# Nanobody mutations against a MIP18 family-like protein

Target, a bacterial MIP18 family-like domain-containing protein: MDLKDKVIERLKTVIDAETGMDVISMRLIKDLMITNESKVSFKFRPSSSVCPLVFPLAFKIQKAVKEIEEVKELKMVVTDHQMSEELNNLLRAD

Starting nanobody (VHH), numbered sequentially along the chain: QVQLVESGGGLVQAGGSLRLSCAASGFTYKYRIVYWYRQAPGKEREWVAAILISTGSTRYADSVKGRFTISRDNAKNTVYLQMNSLKPEDTAVYYCNVLAFDRDGPPAFYWGQGTQVTVSA

This is the structural model for those sequences.
């Protein structure tokens, strides 16, 4: 299983509490790319531009991907949310 | 122990103002976001405003932008919703909600009991 498949499988375990569906099935993960077999990048586009539940969901997404042993770097950007700048700042402060 | 107390609702004429308060204490989570929601009879609950406690950053629903202001007083563990230029359409029960979370583990929601705001024509 290559790294892209591992990332997708891990993200299928991340559930949006409002819908009960995983973030892959909801198509919240955009532009997923793997470089150098170790660098993961994607955009997280929440289903609602205003729902604050995006904060814990983004942290779950970040944690799930970072826990994959082969992942050495993660560039995750939250888009299309009223508070995306604040959330991106919190995600980078980790 | 988390405690969440809302106040400030009442009856006001259109064009008037009210200030709602949400006193929220006892949190051990690193991050907290305080929301105001409202629900009119026969309608779904809708989001009104939010504030991220750590930075003071605020966001508003389009229907209240320019009329409502959310703010905090960290010394009093209190969040305010200043409602100006009130319209009959703003009539609803207003709820304070606190989303509390850390980077790990499940988030928690805490809801207030609601405070009635009635705007007469």
């Amino acid at each position: 299983m290559d790294l892209k498949d591992k990332v997708i499988e891990r993200l299928k375990t991340v559930i949006d509490a409002e819908t009960g569906m995983d973030v892959i099935s909801m198509r919240l993960i955009k532009d997923l790319m793997i470089t150098n077999e170790s660098k993961v990048s994607f955009k997280f586009r929440p289903s609602s531009s205003v729902c604050p539940l995006v904060f814990p969901l983004a942290f779950k997404i970040q944690k799930a991907v970072k826990e994959i042993e082969e992942v050495k770097e993660l560039k995750m950007v939250v888009t299309d949310h009223q508070m995306s700048e604040e959330l991106n700042n919190l995600l980078r402060a980790d | 122990q988390v405690q969440l107390v809302e106040s400030g609702g009442g009856l006001v004429q259109a064009g008037g103002s009210l200030r709602l308060s949400c006193a929220a204490s006892g949190f051990t989570y690193k991050y907290r976001i305080v929301y105001w929601y409202r629900q009119a009879p026969g309608k779904e609950r809708e989001w009104v405003a939010a504030i991220l406690i750590s930075t003071g950053s605020t966001r508003y629903a389009d229907s209240v932008k320019g009329r409502f202001t959310i703010s905090r007083d960290n010394a009093k563990n209190t969040v305010y919703l200043q409602m100006n230029s009130l319209k009959p359409e703003d009539t609803a029960v207003y709820y304070c909600n606190v989303l509390a979370f850390d980077r790990d583990g499940p988030p928690a929601f805490y809801w207030g009991q609601g405070t009635q705001v009635t705007v007469s024509a």

All structures and binding changes here are computed predictions, not measurements.

## S57G and L99F

This mutant is predicted to boost binding greatly and becomes the current lead. In CDR3, L99 reaches only target P52, whereas F99 spreads over P52, L53 and P56, nonpolar helical residues that plausibly suit a broad ring. In CDR2, G57 gives up serine's hydrogen bond to target E86. The ring is the likelier source of the gain, though this pair cannot establish that.

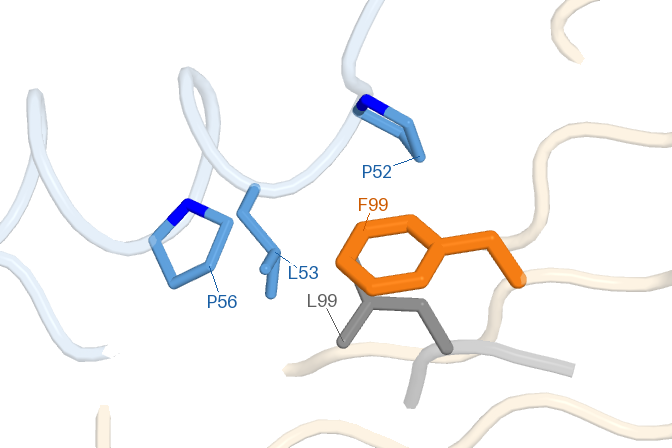
L99F beside target P52, L53 and P56, with the old side chain gray, the new one orange and target residues blue. The close-ups each come from a single predicted structure, whose polar contacts are dashed; a bond that most other predictions lack is treated as absent in the text.

## I51S

The calculation strongly disfavors I51S, which yields no reliable docked structure. I51 in CDR2 has no consistent contact with the target, so the interface does not explain this. It may support the loop from within the nanobody.

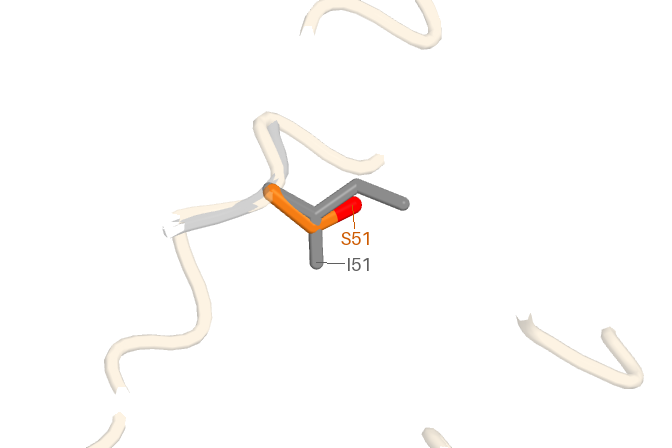
I51S laid onto the lead's pose, with no target residue close enough to draw.

## F101Y

F101Y ranks far worse than the current lead. F101 in CDR3 rests against target F55 and F59, but the tyrosine mutant cannot be placed with confidence. An added hydroxyl may be hard to accommodate among these aromatic rings.

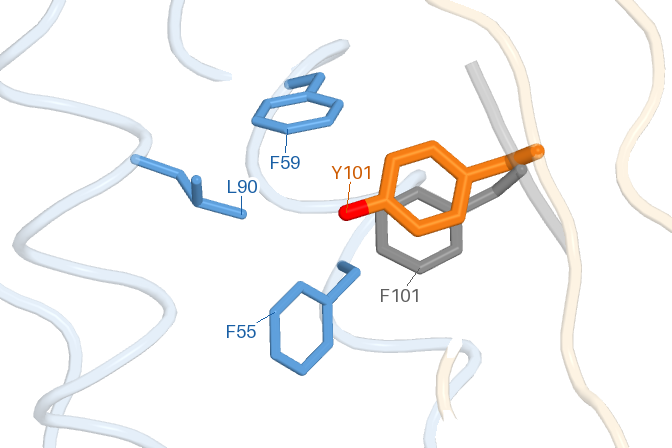
F101Y laid onto the lead's pose, near target F55, F59 and L90.

## P106D and F109L

These CDR3 mutations are predicted to be highly deleterious, and the docking becomes uncertain. P106 makes no lasting target contact but may stiffen the loop, while F109 lies against target P52. Either a looser loop or the lost ring could be responsible.

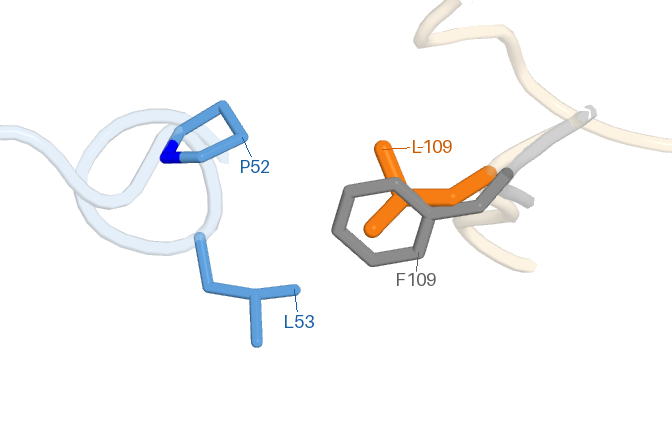
F109L laid onto the lead's pose, near target P52 and L53.

## F99Y

With F99Y, the modelled interaction gets much weaker, and no dependable pose emerges. The only addition is a hydroxyl on the ring that covers target P52, L53 and P56. That patch probably offers it little to compensate for the water it would shed.

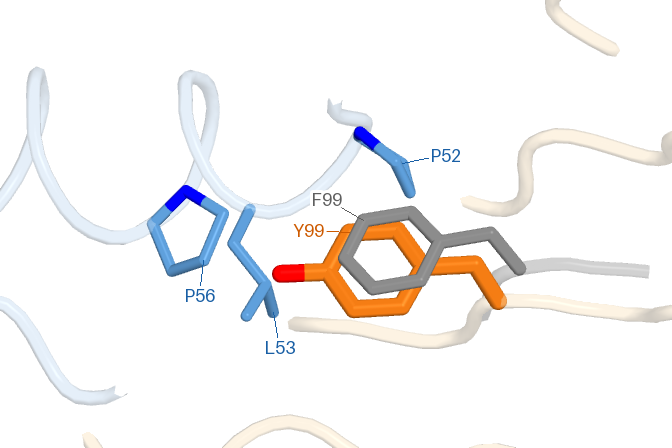
F99Y with target P52, L53 and P56.

## I33Y, F99W and F109Y

The triple mutant ranks far worse and has no credible pose. In the current lead, I33 of CDR1 contacts target F55 and M83, while F99 and F109 share target P52. Enlarging them all may crowd the interface, but their separate effects are unknown.

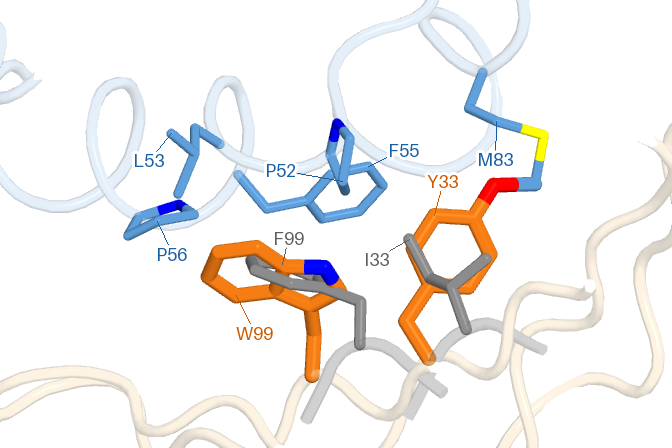
I33Y and F99W with target P52, L53, F55, P56 and M83.

## R59L and F101V

This pair is predicted to diminish binding. R59 in CDR2 hydrogen-bonds to the backbone of target Q82 and forms salt bridges with E85 and E86, whereas L59 merely leans on Q82 and M83. V101 keeps target F59 but loses F55. The nanobody shifts, bringing its framework W47 onto target P52 and taking its F99 off. Lost charge pairing and reduced aromatic coverage could both contribute.

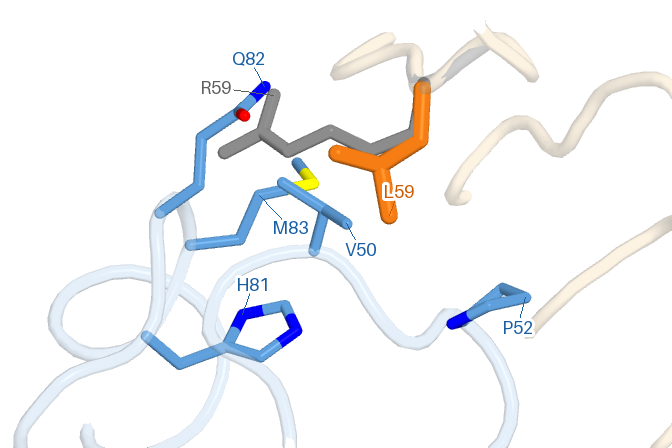
R59L with the old binder laid onto the new pose, near target V50, P52, H81, Q82 and M83.

## G57N, F99L and R103Q

Together these are heavily disfavored by the calculation, which finds no convincing arrangement. R103 in CDR3 normally lies along target F59, hydrogen-bonds to Q62 and the L90 backbone, and pairs with D94. Glutamine is shorter and uncharged, so it cannot reproduce all of this. The mutant also removes the F99 ring and adds bulk at position 57, leaving the cause unresolved.

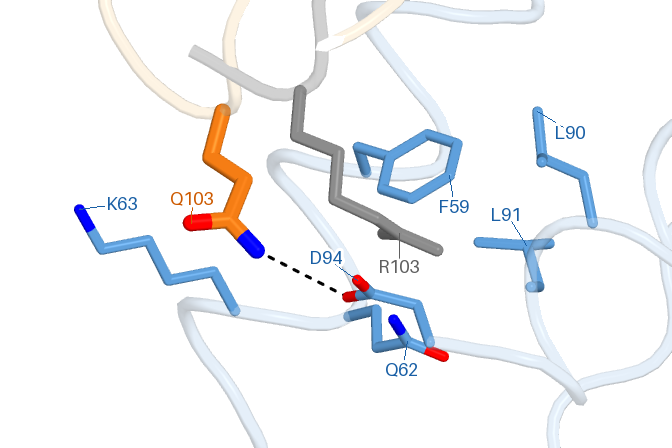
R103Q with target F59, Q62, K63, L90, L91 and D94.

## Y35K, T55P and F99D

Predicted binding drops sharply, and the complex is not confidently modelled. Y35 of CDR1 and F99 both touch target P52, so the mutant puts charges where rings meet a nonpolar surface. Proline could also distort CDR2, where T55 only grazes target E86.

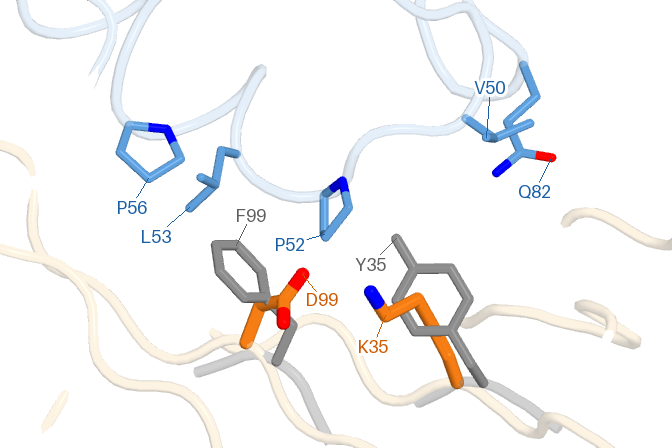
F99D and Y35K with target V50, P52, L53, P56 and Q82.

## Y31R, G57L and F109L

This combination ranks far below the current lead, with no trustworthy pose. It removes the CDR1 ring that contacts target F59 and L90, removes another from target P52, and places leucine near target E86. Poorer nonpolar packing is a plausible explanation, but no mutation is isolated.

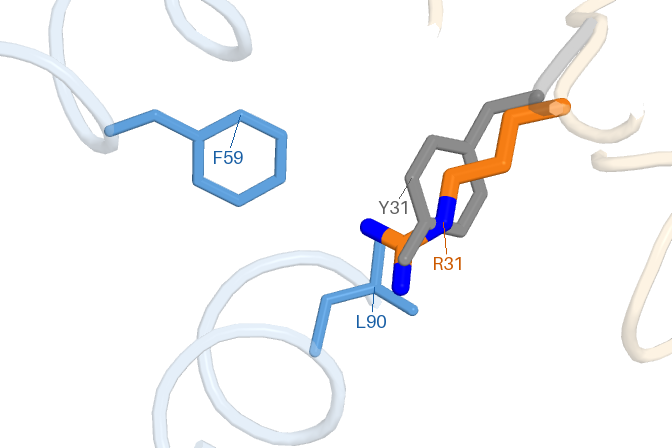
Y31R laid onto the lead's pose, near target F59 and L90.

## Y31E, Y35V and R59Q

The modelled interaction is much weaker here, and the nanobody's placement is uncertain. E31 brings charge toward target F59 and L90, V35 has less reach toward target P52, and Q59 cannot form salt bridges with target E85 and E86. Any of these could matter.

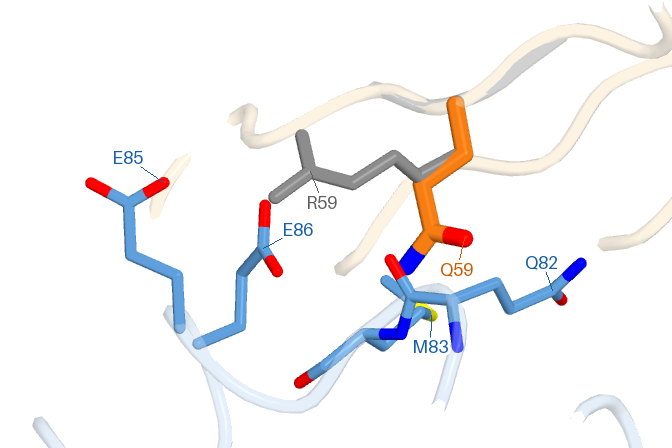
R59Q laid onto the lead's pose, near target Q82, M83, E85 and E86.

## T55Q

T55Q is predicted to be beneficial, and this mutant becomes the current lead. Where T55 in CDR2 only brushes target E86, Q55 settles against E86 and N89, hydrogen-bonding to the E86 backbone and to N89. The longer side chain appears to deliver an amide to polar groups that threonine cannot reach.

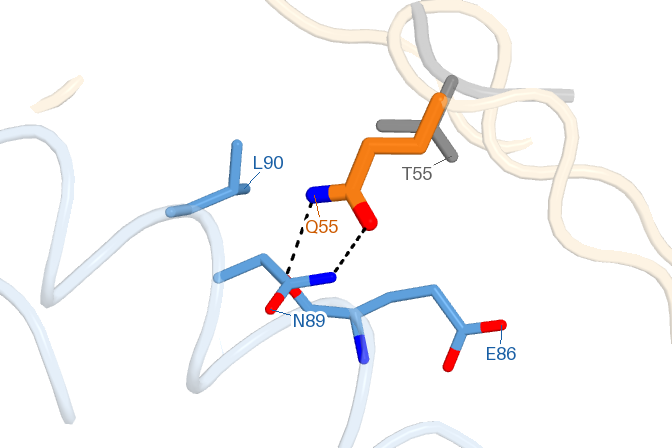
T55Q with target E86, N89 and L90.

## F99L

Reverting to leucine is predicted to diminish binding severely. L99 retains target P52 but loses L53 and P56, and the nanobody's Q55 also loses its hydrogen bonds. Made alone, this mutation shows that the calculation prefers the ring, supporting L99F as the source of the first gain.

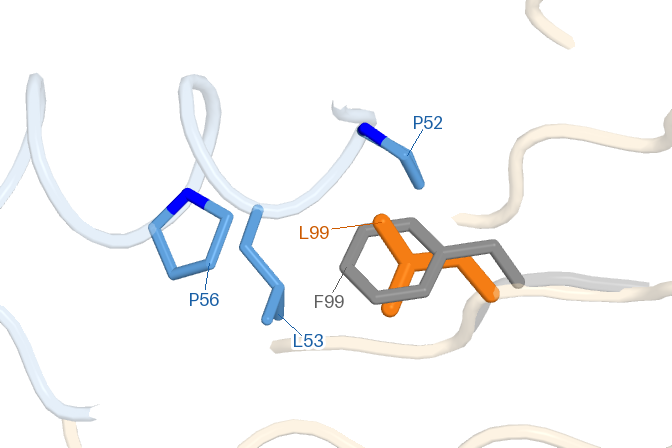
F99L with target P52, L53 and P56.

## Y35W

Y35W ranks much worse. W35 keeps target P52 and adds F55, but the nanobody's I33 leaves target M83 and its Q55 leaves target E86. The larger ring may unsettle the neighboring fit, so an extra local contact need not improve the whole interface.

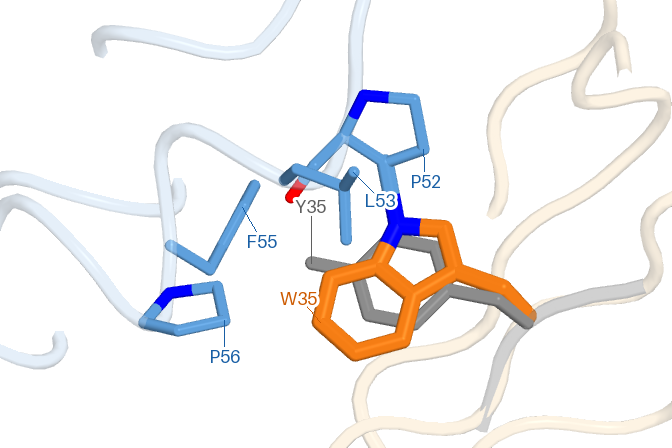
Y35W with the old binder laid onto the new pose, near target P52, L53, F55 and P56.

## R103L

The calculation disfavors R103L. Leucine still touches target F59, but the hydrogen bonds to Q62 and the L90 backbone disappear, along with the D94 salt bridge. The nanobody's Q55 also slips off target E86. Arginine's charged tip thus seems to add something that nonpolar contact alone does not supply.

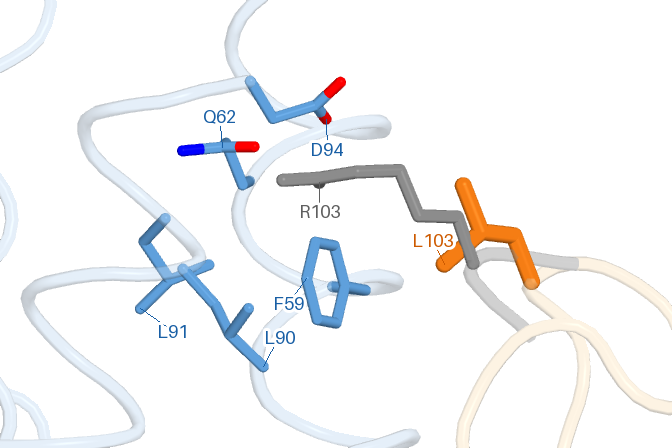
R103L with target F59, Q62, L90, L91 and D94.

## I33F and R103F

This mutant is predicted to be strongly deleterious and gives no reliable complex. F103 lacks the groups that engage target Q62 and D94, and F33 may be too bulky beside target F55 and M83. The effects cannot be separated.

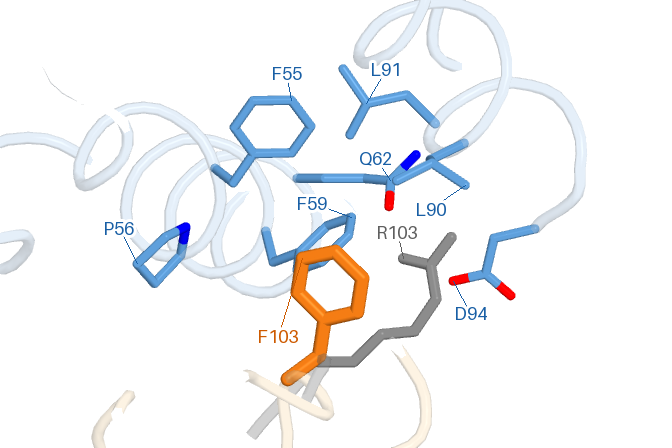
R103F laid onto the lead's pose, near target F55, P56, F59, Q62, L90, L91 and D94.

## I33S and R103Y

The modelled interaction again gets far weaker, with no well-defined pose. Serine offers little nonpolar surface to target F55 and M83, and tyrosine cannot replace the salt bridge to target D94. Every I33 mutation tried has come with others, so a preference for isoleucine remains tentative.

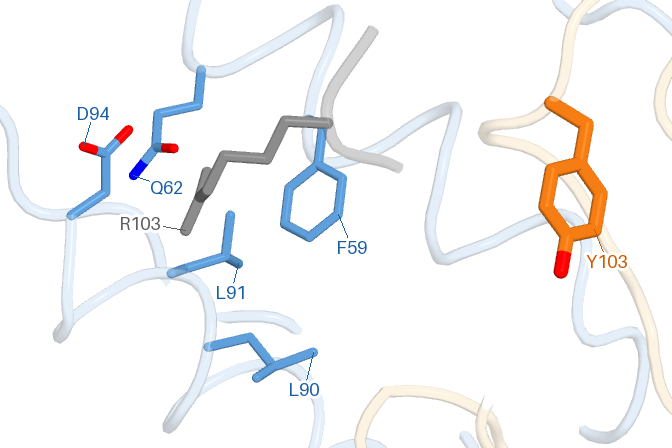
R103Y laid onto the lead's pose, near target F59, Q62, L90, L91 and D94.

## Y35D

Y35D is strongly disfavored by the calculation, and confidence in the pose is lost. A short, charged side chain replaces the ring against target P52. Since tryptophan also fares badly, this site appears sensitive to both size and chemistry.

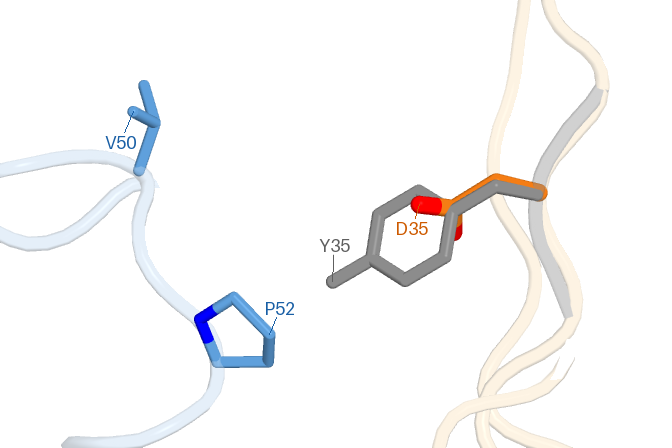
Y35D laid onto the lead's pose, near target V50 and P52.

## G57S, G105V and F109Y

These mutations are predicted to boost binding and are kept in the current lead. S57 restores the hydrogen bond to target E86. In CDR3, V105 has no steady target contact, just like glycine, and Y109 sits on target P52 as phenylalanine did. The nanobody's R103 loses its bond to the target L90 backbone. Serine offers the most visible explanation, but the gain belongs to the combination.

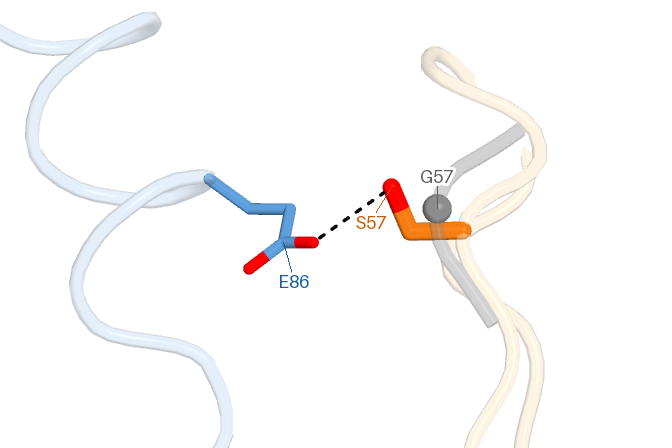
G57S with target E86.

## The final design

The best design overall: QVQLVESGGGLVQAGGSLRLSCAASGFTYKYRIVYWYRQAPGKEREWVAAILISQGSTRYADSVKGRFTISRDNAKNTVYLQMNSLKPEDTAVYYCNVFAFDRDVPPAYYWGQGTQVTVSA

It differs from the start by T55Q, L99F, G105V and F109Y, ranks far better, and has a confidently predicted interface.

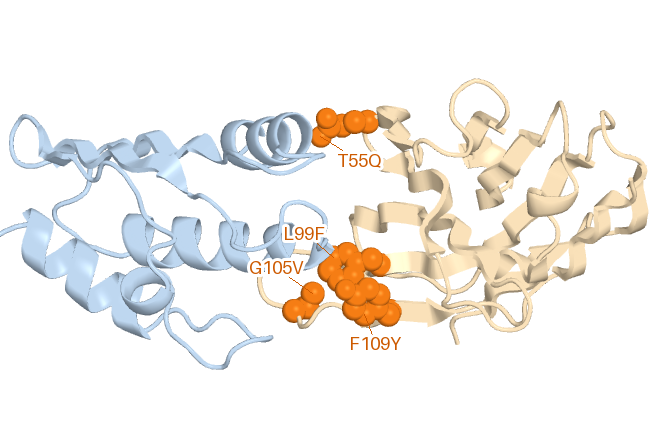
The final complex, with the target pale blue, the binder pale orange and side chains that differ from the start as orange spheres.

## What the predictions favor

The predictions favor closely fitted rings over the target's nonpolar helical surface. Nanobody F99 covers target P52, L53 and P56, with Y35 and Y109 also on P52. Nanobody F101 meets target F55, F59 and L90, flanked by Y31 and I33. Single mutations support phenylalanine at 99 and 101 and tyrosine at 35.

Around this core, the calculation favors polar side chains with enough reach: Q55 for target E86 and N89, and R103 for target Q62 and D94. Nanobody S57 and R59 also engage target E86, and D104 pairs with target K63, though their individual contributions are untested.

On the nanobody, the predictions argue against a hydroxyl on the rings at 99 or 101, leucine at 99, tryptophan or aspartate at 35, and removing the charge at 103. They also favor keeping I51, even though it makes no steady contact with the target.